Side-chain changes in a minibinder for a HAD family phosphatase

The target is a HAD family phosphatase from Phycisphaerales, possibly one domain of the full protein: MDALIFDFDGVIADSEPVHERAITRAAQMLGVPFTHDDYMTRVIGLDDRDTFRVIAEMGGLALMPERLAEVVYTKQQHVLEMIDAGEVKAFPGSIELIRSAAEVMPVAVCSGAARVEIERILRRFEILDVFRCIVTADDVEKAKPDPAGYLMTAQKLGVEPAHCVTIEDTPRGLAAAKSAGLKAVGVCHSVSAEELTQADRVVETTEQITLDMLRSL

The starting design is a 65-residue minibinder: SRRRRRASGNDDEDRLFNRALRLYQEYQDRRSRSDGGDADDERALEDLRRRLLRALREFERAARR

Structure prediction before any mutation:
């Protein structure tokens, strides 16, 4: 085991509530009634563009491309404001694991989130400078489950993918990691263990992850 | 299906929208700093606007496929 790579959302940062609030505010601006149940059943897990396409369909709206860009931009500004207000919390145990692993190996982030969001949150967590590299949606053409992000991360670290372990919370993220040849720990922060079967090991929370466990994979 | 988690799944459509979004952000930022009356600022805003509209049209074409 030569490096530890972290997914961001659902592993380090519990950012889902902030995204839901920002999306809900943007839906209100469009005049579209939008409930927590709508979030959970219609848009959770979609990127911002597809989220607002779904919301527009719910409201019977035709969003021209520039209006769609405006709504996405507005939502993203709301997210940044909530991050700056300290509304994003770390998952328990994640910051400690990152710091302890970084004492003995390179650690990195491989995420489908935007660089500006990741870096602001990591700065507030006082761990931005702990990471050897951060690979984001801005760095790759193909999102998870494509392995490109994990392959790029291993390359930037100068390590073989097979000697890396990642921590992931979604089937899509696990598929990306396994396709890149990594070992993977699944955490049940977003879905049940039943949906994380591609992982080499499944745990309930990041608090259960130790360096000894990671080395034994 | 490309609806859930990768509703677009189309890397070209994603790239084209993200390019348009970046131009939108740049246009809004420069517009908010513009005092008016500066010919260089007005020209820069017009250039950004043309590039933004072109990027939005390219995105729209890709999204219609």

The site includes a helical stretch of the target from Pro65 to Gln76, a neighbouring helix bearing Arg49, Asp50 and Arg53, and several nearby loops. The binder meets it with two helices and an arginine-rich N-terminal loop. All the structures and effects on binding described here come from a prediction model, with nothing measured at the bench. We compare each variant with the reference, meaning the best design up to that point.

We begin with Ala7Leu/Leu21Tyr, and predicted binding is improved. In the binder's N-terminal loop, Ala7 has no consistent partner, whereas leucine reaches the target's Leu46 and Asp50. On the binder's first helix, Tyr21 covers the target's Ala69, Val72 and Tyr73, as Leu21 did, and adds a hydrogen bond to Gln76. Meanwhile binder Glu13 gives up its salt bridge to target Arg49. Both new side chains plausibly help, but we cannot divide the credit. This variant becomes the reference.

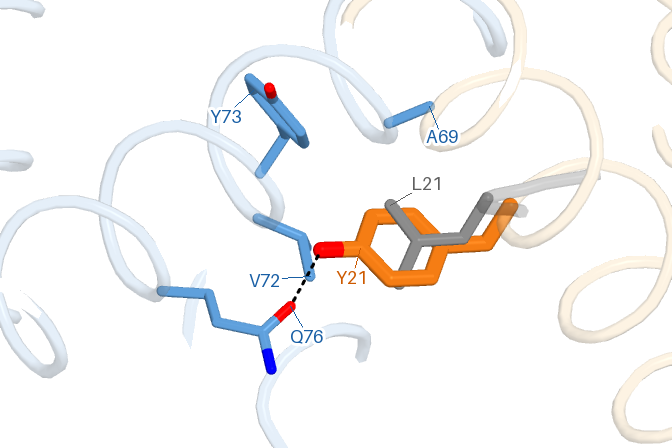
Leu21Tyr beside target Ala69, Val72, Tyr73 and Gln76, with the old side chain gray, the new one orange and the target's residues blue. Throughout, dashed lines are the polar contacts of just the one model drawn; the text goes by what most predictions agree on, which may be fewer bonds.

With Arg22Asp, the design is far less likely to bind, by the model, which no longer places it with confidence. Arg22, on the first helix, only grazes the target's Asp138. Putting a negative charge near that carboxylate may be unfavorable, though so faint a contact hardly explains so large a loss. We keep the arginine.

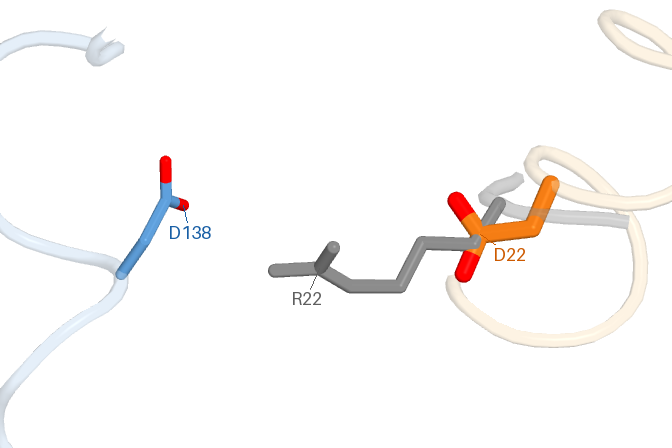
Arg22Asp, shown with target Asp138.

Arg49Lys, on the binder's second helix, is expected to reduce affinity. Lysine preserves the salt bridge to the target's Glu66, but binder Tyr24 loses its packing against that glutamate, Tyr21 loses its bond to Gln76, and the loop contacts shift. Arginine's broad guanidinium group may organize this corner better than a single amino group can. The reference stands.

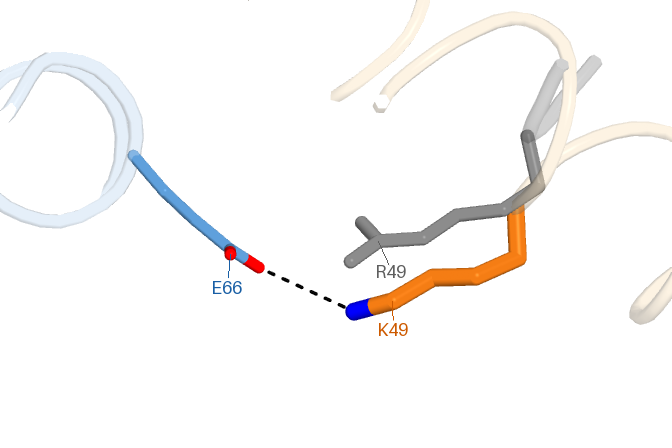
The binder's Arg49Lys change next to target Glu66.

Glu13Ala/Gln25Tyr ranks far lower, and the model finds no reliable arrangement for the complex. Both positions are on the first helix. In the reference, Glu13 forms a salt bridge with target Arg53, while Gln25 rests on target Tyr73 and hydrogen-bonds to Gln76. Alanine cannot pair with a charge, and tyrosine may be too bulky where glutamine fits. Either could be responsible, and neither is kept.

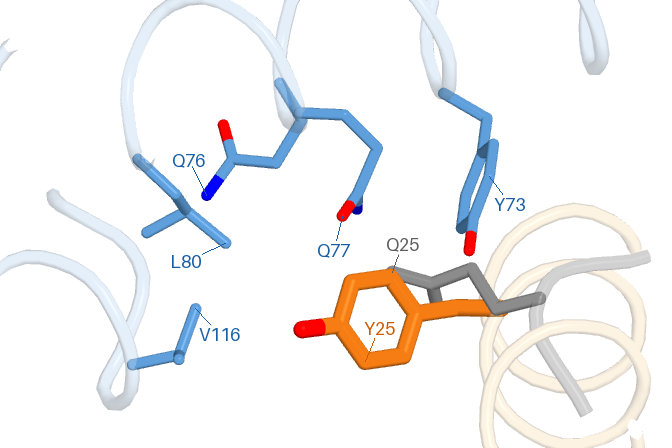
Gln25Tyr among target Tyr73, Gln76, Gln77, Leu80 and Val116.

For Tyr24Ala, the modelled interaction gets much weaker. The tyrosine, on the first helix, lies across the target's Glu66, Ala69, Glu70 and Tyr73. With alanine, the binder settles in a different pose, where the methyl group touches Leu68 and Ala69. Since this is a single change, we can infer that the ring's broad contact helps hold the binder in register. Tyr24 stays.

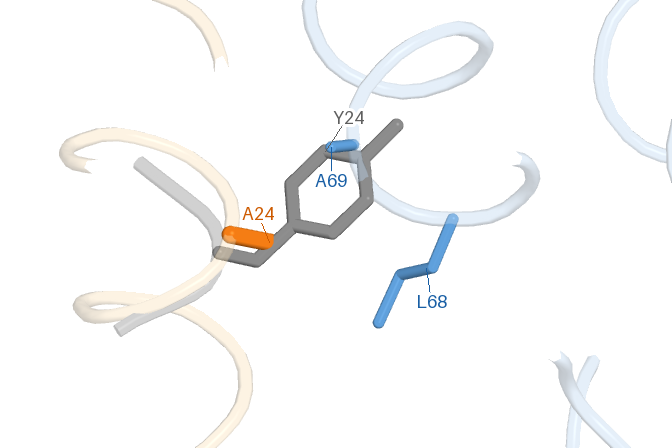
Tyr24Ala near target Leu68 and Ala69, with the old binder laid onto the new pose.

Leu53Met leaves predicted binding essentially unchanged. Leucine and methionine alike only brush the target's Glu66 from the binder's second helix, so a swap between similar hydrophobic side chains probably has little to act on. We stay with leucine.

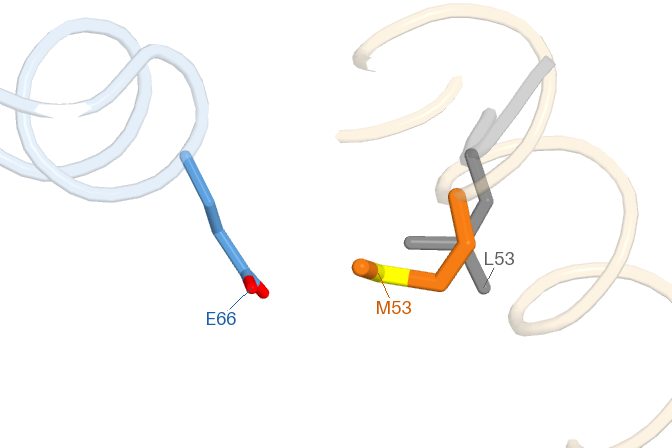
Leu53Met alongside target Glu66.

Predicted binding is reduced for Ser1His/Arg22Ile. At the binder's N-terminus, serine has no steady partner in this reference, and histidine comes to rest against target His19. Isoleucine gives up arginine's faint contact with target Asp138, and the bond from binder Tyr21 to Gln76 disappears. Losing the positive charge at position 22 would fit both this result and Arg22Asp, but the histidine could also be the cause. Both changes are dropped.

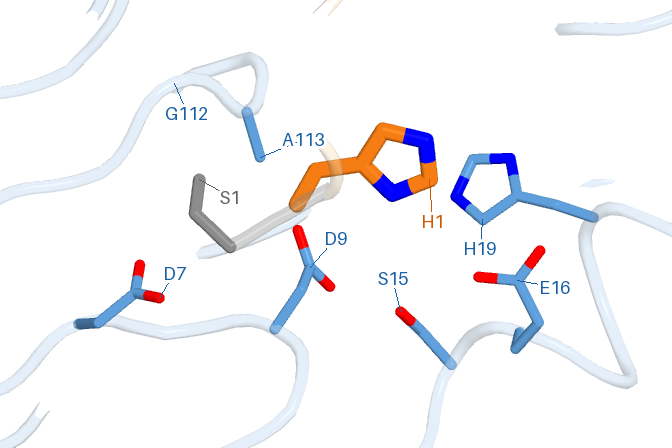
Ser1His with target residues including Asp7, Asp9, Glu16 and His19.

Phe59Trp, on the second helix, ranks lower in the model. Tryptophan touches the same target residues as phenylalanine, namely Arg49, Pro65 and Leu68. However, binder Phe17 loses contact with Leu68 and Ala69, and Glu13 loses a backbone hydrogen bond to target Arg49. The larger ring seems to crowd its neighbours without reaching anything new, and Phe59 is retained.

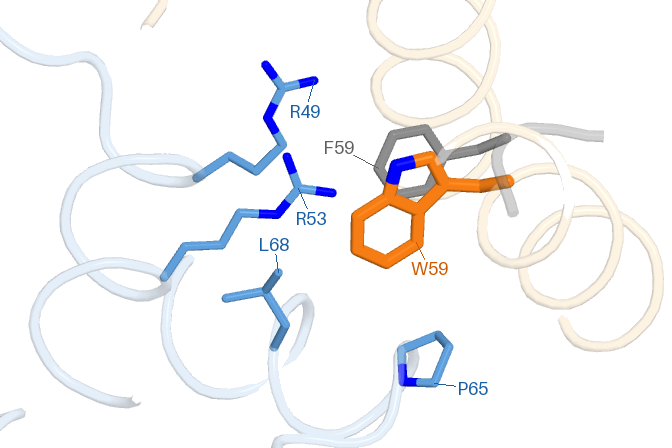
Phe59Trp against target Arg49, Arg53, Pro65 and Leu68.

Phe17Trp, on the first helix, is expected to enhance affinity. The indole keeps phenylalanine's contacts with target Arg49, Leu68 and Ala69, and extends to Val72. This patch of aliphatic side chains, edged by an arginine, apparently has room for a wider ring. Binder Arg4 also gains a hydrogen bond to the backbone of target Gly112. The gain comes even though Glu13's backbone bond, Tyr21's bond to Gln76 and Phe59's contact with Leu68 are lost. This is our new reference, carrying Leu7, Trp17 and Tyr21.

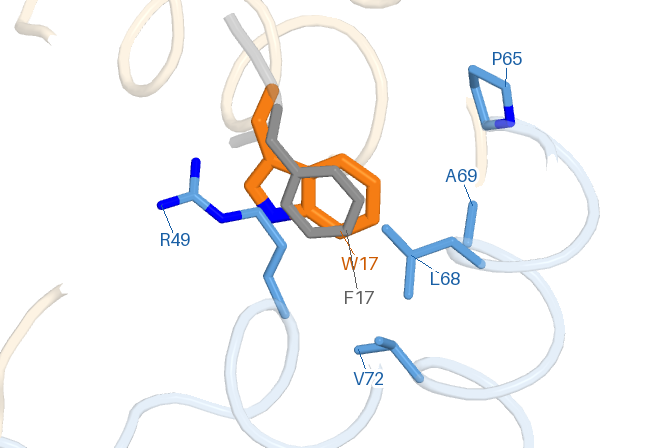
Phe17Trp with target Arg49, Pro65, Leu68, Ala69 and Val72.

Arg2Asn/Asp14Asn ranks about level with it. In the binder's loop, Arg2 pairs with target Glu16 and lies against Ile44, whereas asparagine sits against Arg172. On the first helix, Asn14 replaces aspartate's salt bridge to target Arg49 with a hydrogen bond, and Tyr21 regains its bond to Gln76. These charge pairs may add little, or the new contacts may compensate. We keep the reference.

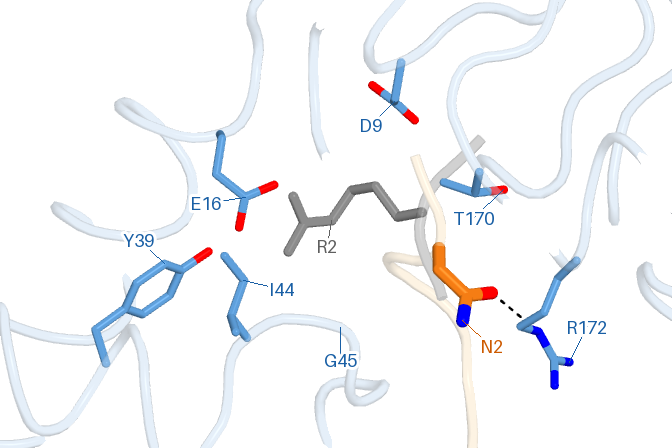
Arg2Asn amid target residues including Glu16, Ile44, Gly45 and Arg172.

Gln28Met makes no appreciable difference to predicted binding. From the first helix, either side chain leans on the target's Tyr73, so extra hydrophobicity seems to offer little here. Binder Asp29 loses a hydrogen bond to Tyr73 while Tyr21 recovers the one to Gln76. Glutamine remains.

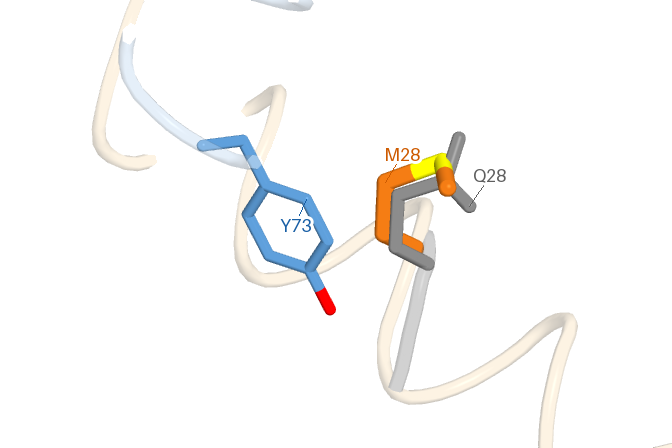
Gln28Met next to target Tyr73.

With Leu7Phe/Ser8Arg, the modelled interaction gets weaker. Binder Leu7 nestles against target Leu46 and Asp50 and makes a backbone hydrogen bond to the latter; phenylalanine retains only the packing on Asp50. Ser8 just skims target Arg49, and arginine finds no lasting partner. The loop also loses backbone bonds from Ser1 to target Asp7 and from Arg5 to target Gly45. A rigid ring, an added positive charge, or both may unseat it, and neither is carried forward.

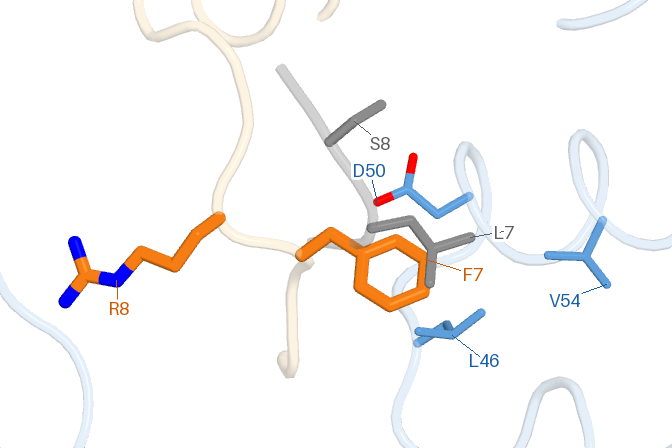
Leu7Phe/Ser8Arg with target Leu46, Asp50 and Val54.

Arg6Asn/Tyr24Asn produces a large drop in predicted binding. Binder position 6 stays at the fringe of target Arg49 and Asp50 with either residue. Asn24 touches Ala69 and hydrogen-bonds to its backbone, but abandons Glu66, Glu70 and Tyr73, and binder Tyr21 and Gln25 lose some packing too. Given what Tyr24Ala does alone, the missing ring is the likelier cause. The reference holds.

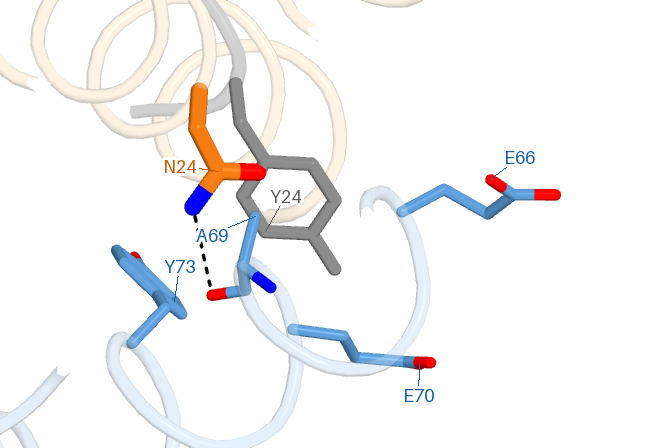
Tyr24Asn facing target Glu66, Ala69, Glu70 and Tyr73.

The model makes Glu13Arg/Tyr21Ile much less likely to bind. Reversing the charge at binder position 13 removes the salt bridge to target Arg53 and leaves an arginine just touching target Arg49. Ile21 still meets Ala69 and Val72, but loses both the packing on Tyr73 and the hydrogen bond to its backbone. Charge repulsion and a shorter reach are both plausible costs, and we cannot separate them. Neither change is adopted.

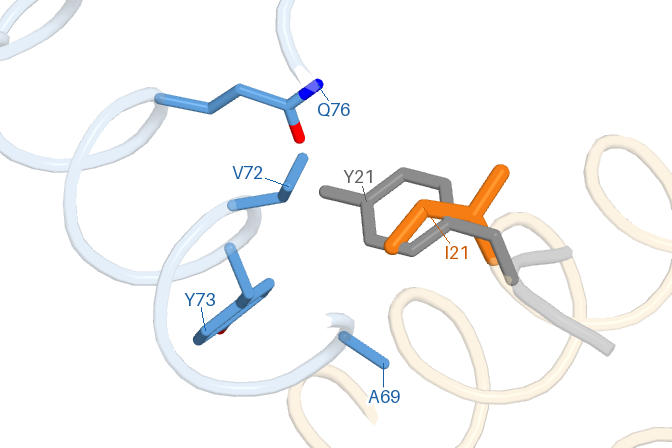
Tyr21Ile beside target Ala69, Val72, Tyr73 and Gln76.

With Arg2Asn on its own, predicted binding is about unchanged. The binder's loop again gives up target Glu16 and Ile44, this time with asparagine against Gly45, and Tyr21 picks up Gln76. That salt bridge therefore looks dispensable, and comparison with the earlier pair suggests that Asp14Asn is roughly neutral too. The reference stays as it is.

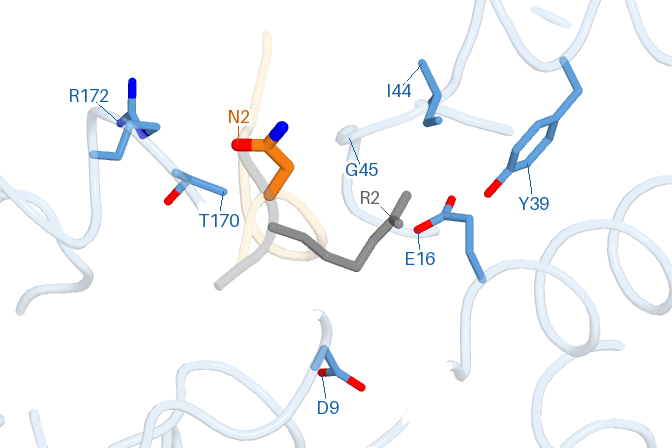
Arg2Asn alone, with target residues including Glu16, Ile44, Gly45 and Arg172.

The best design overall is thus Ala7Leu/Phe17Trp/Leu21Tyr, which ranks far above the start and has a confidently predicted interface: SRRRRRLSGNDDEDRLWNRAYRLYQEYQDRRSRSDGGDADDERALEDLRRRLLRALREFERAARR

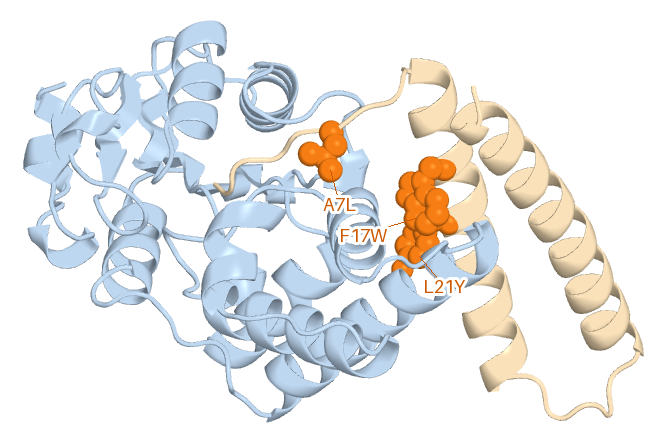
The final complex, with the target pale blue, the binder pale orange and the side chains that differ from the start as orange spheres.

So what does this target want? The predictions favor a row of aromatic side chains on the binder's first helix, laid along the target's Glu66 to Tyr73 stretch. That means tryptophan at 17, reaching from Arg49 to Val72, and tyrosine at 24, spanning Glu66 to Tyr73. These have the clearest support from single changes. Tyrosine at 21 and leucine at 7, the latter against target Leu46, are favored as a pair. On the second helix, the model prefers phenylalanine at 59 and arginine at 49, opposite target Glu66. It also favors keeping Arg22 and, on evidence from paired changes only, Glu13 opposite target Arg53 and glutamine at 25.

Binder positions 2, 14, 28 and 53 appear to tolerate the replacements tried. The predictions argue against a small side chain at 24, an acid at 22, a larger ring at 59 and lysine at 49, and more tentatively against removing the acid at 13 or adding bulk at 7 and 8. Extra size seems to pay where it reaches new target surface, while an added hydrogen bond alone is a poor guide to how the model ranks a design.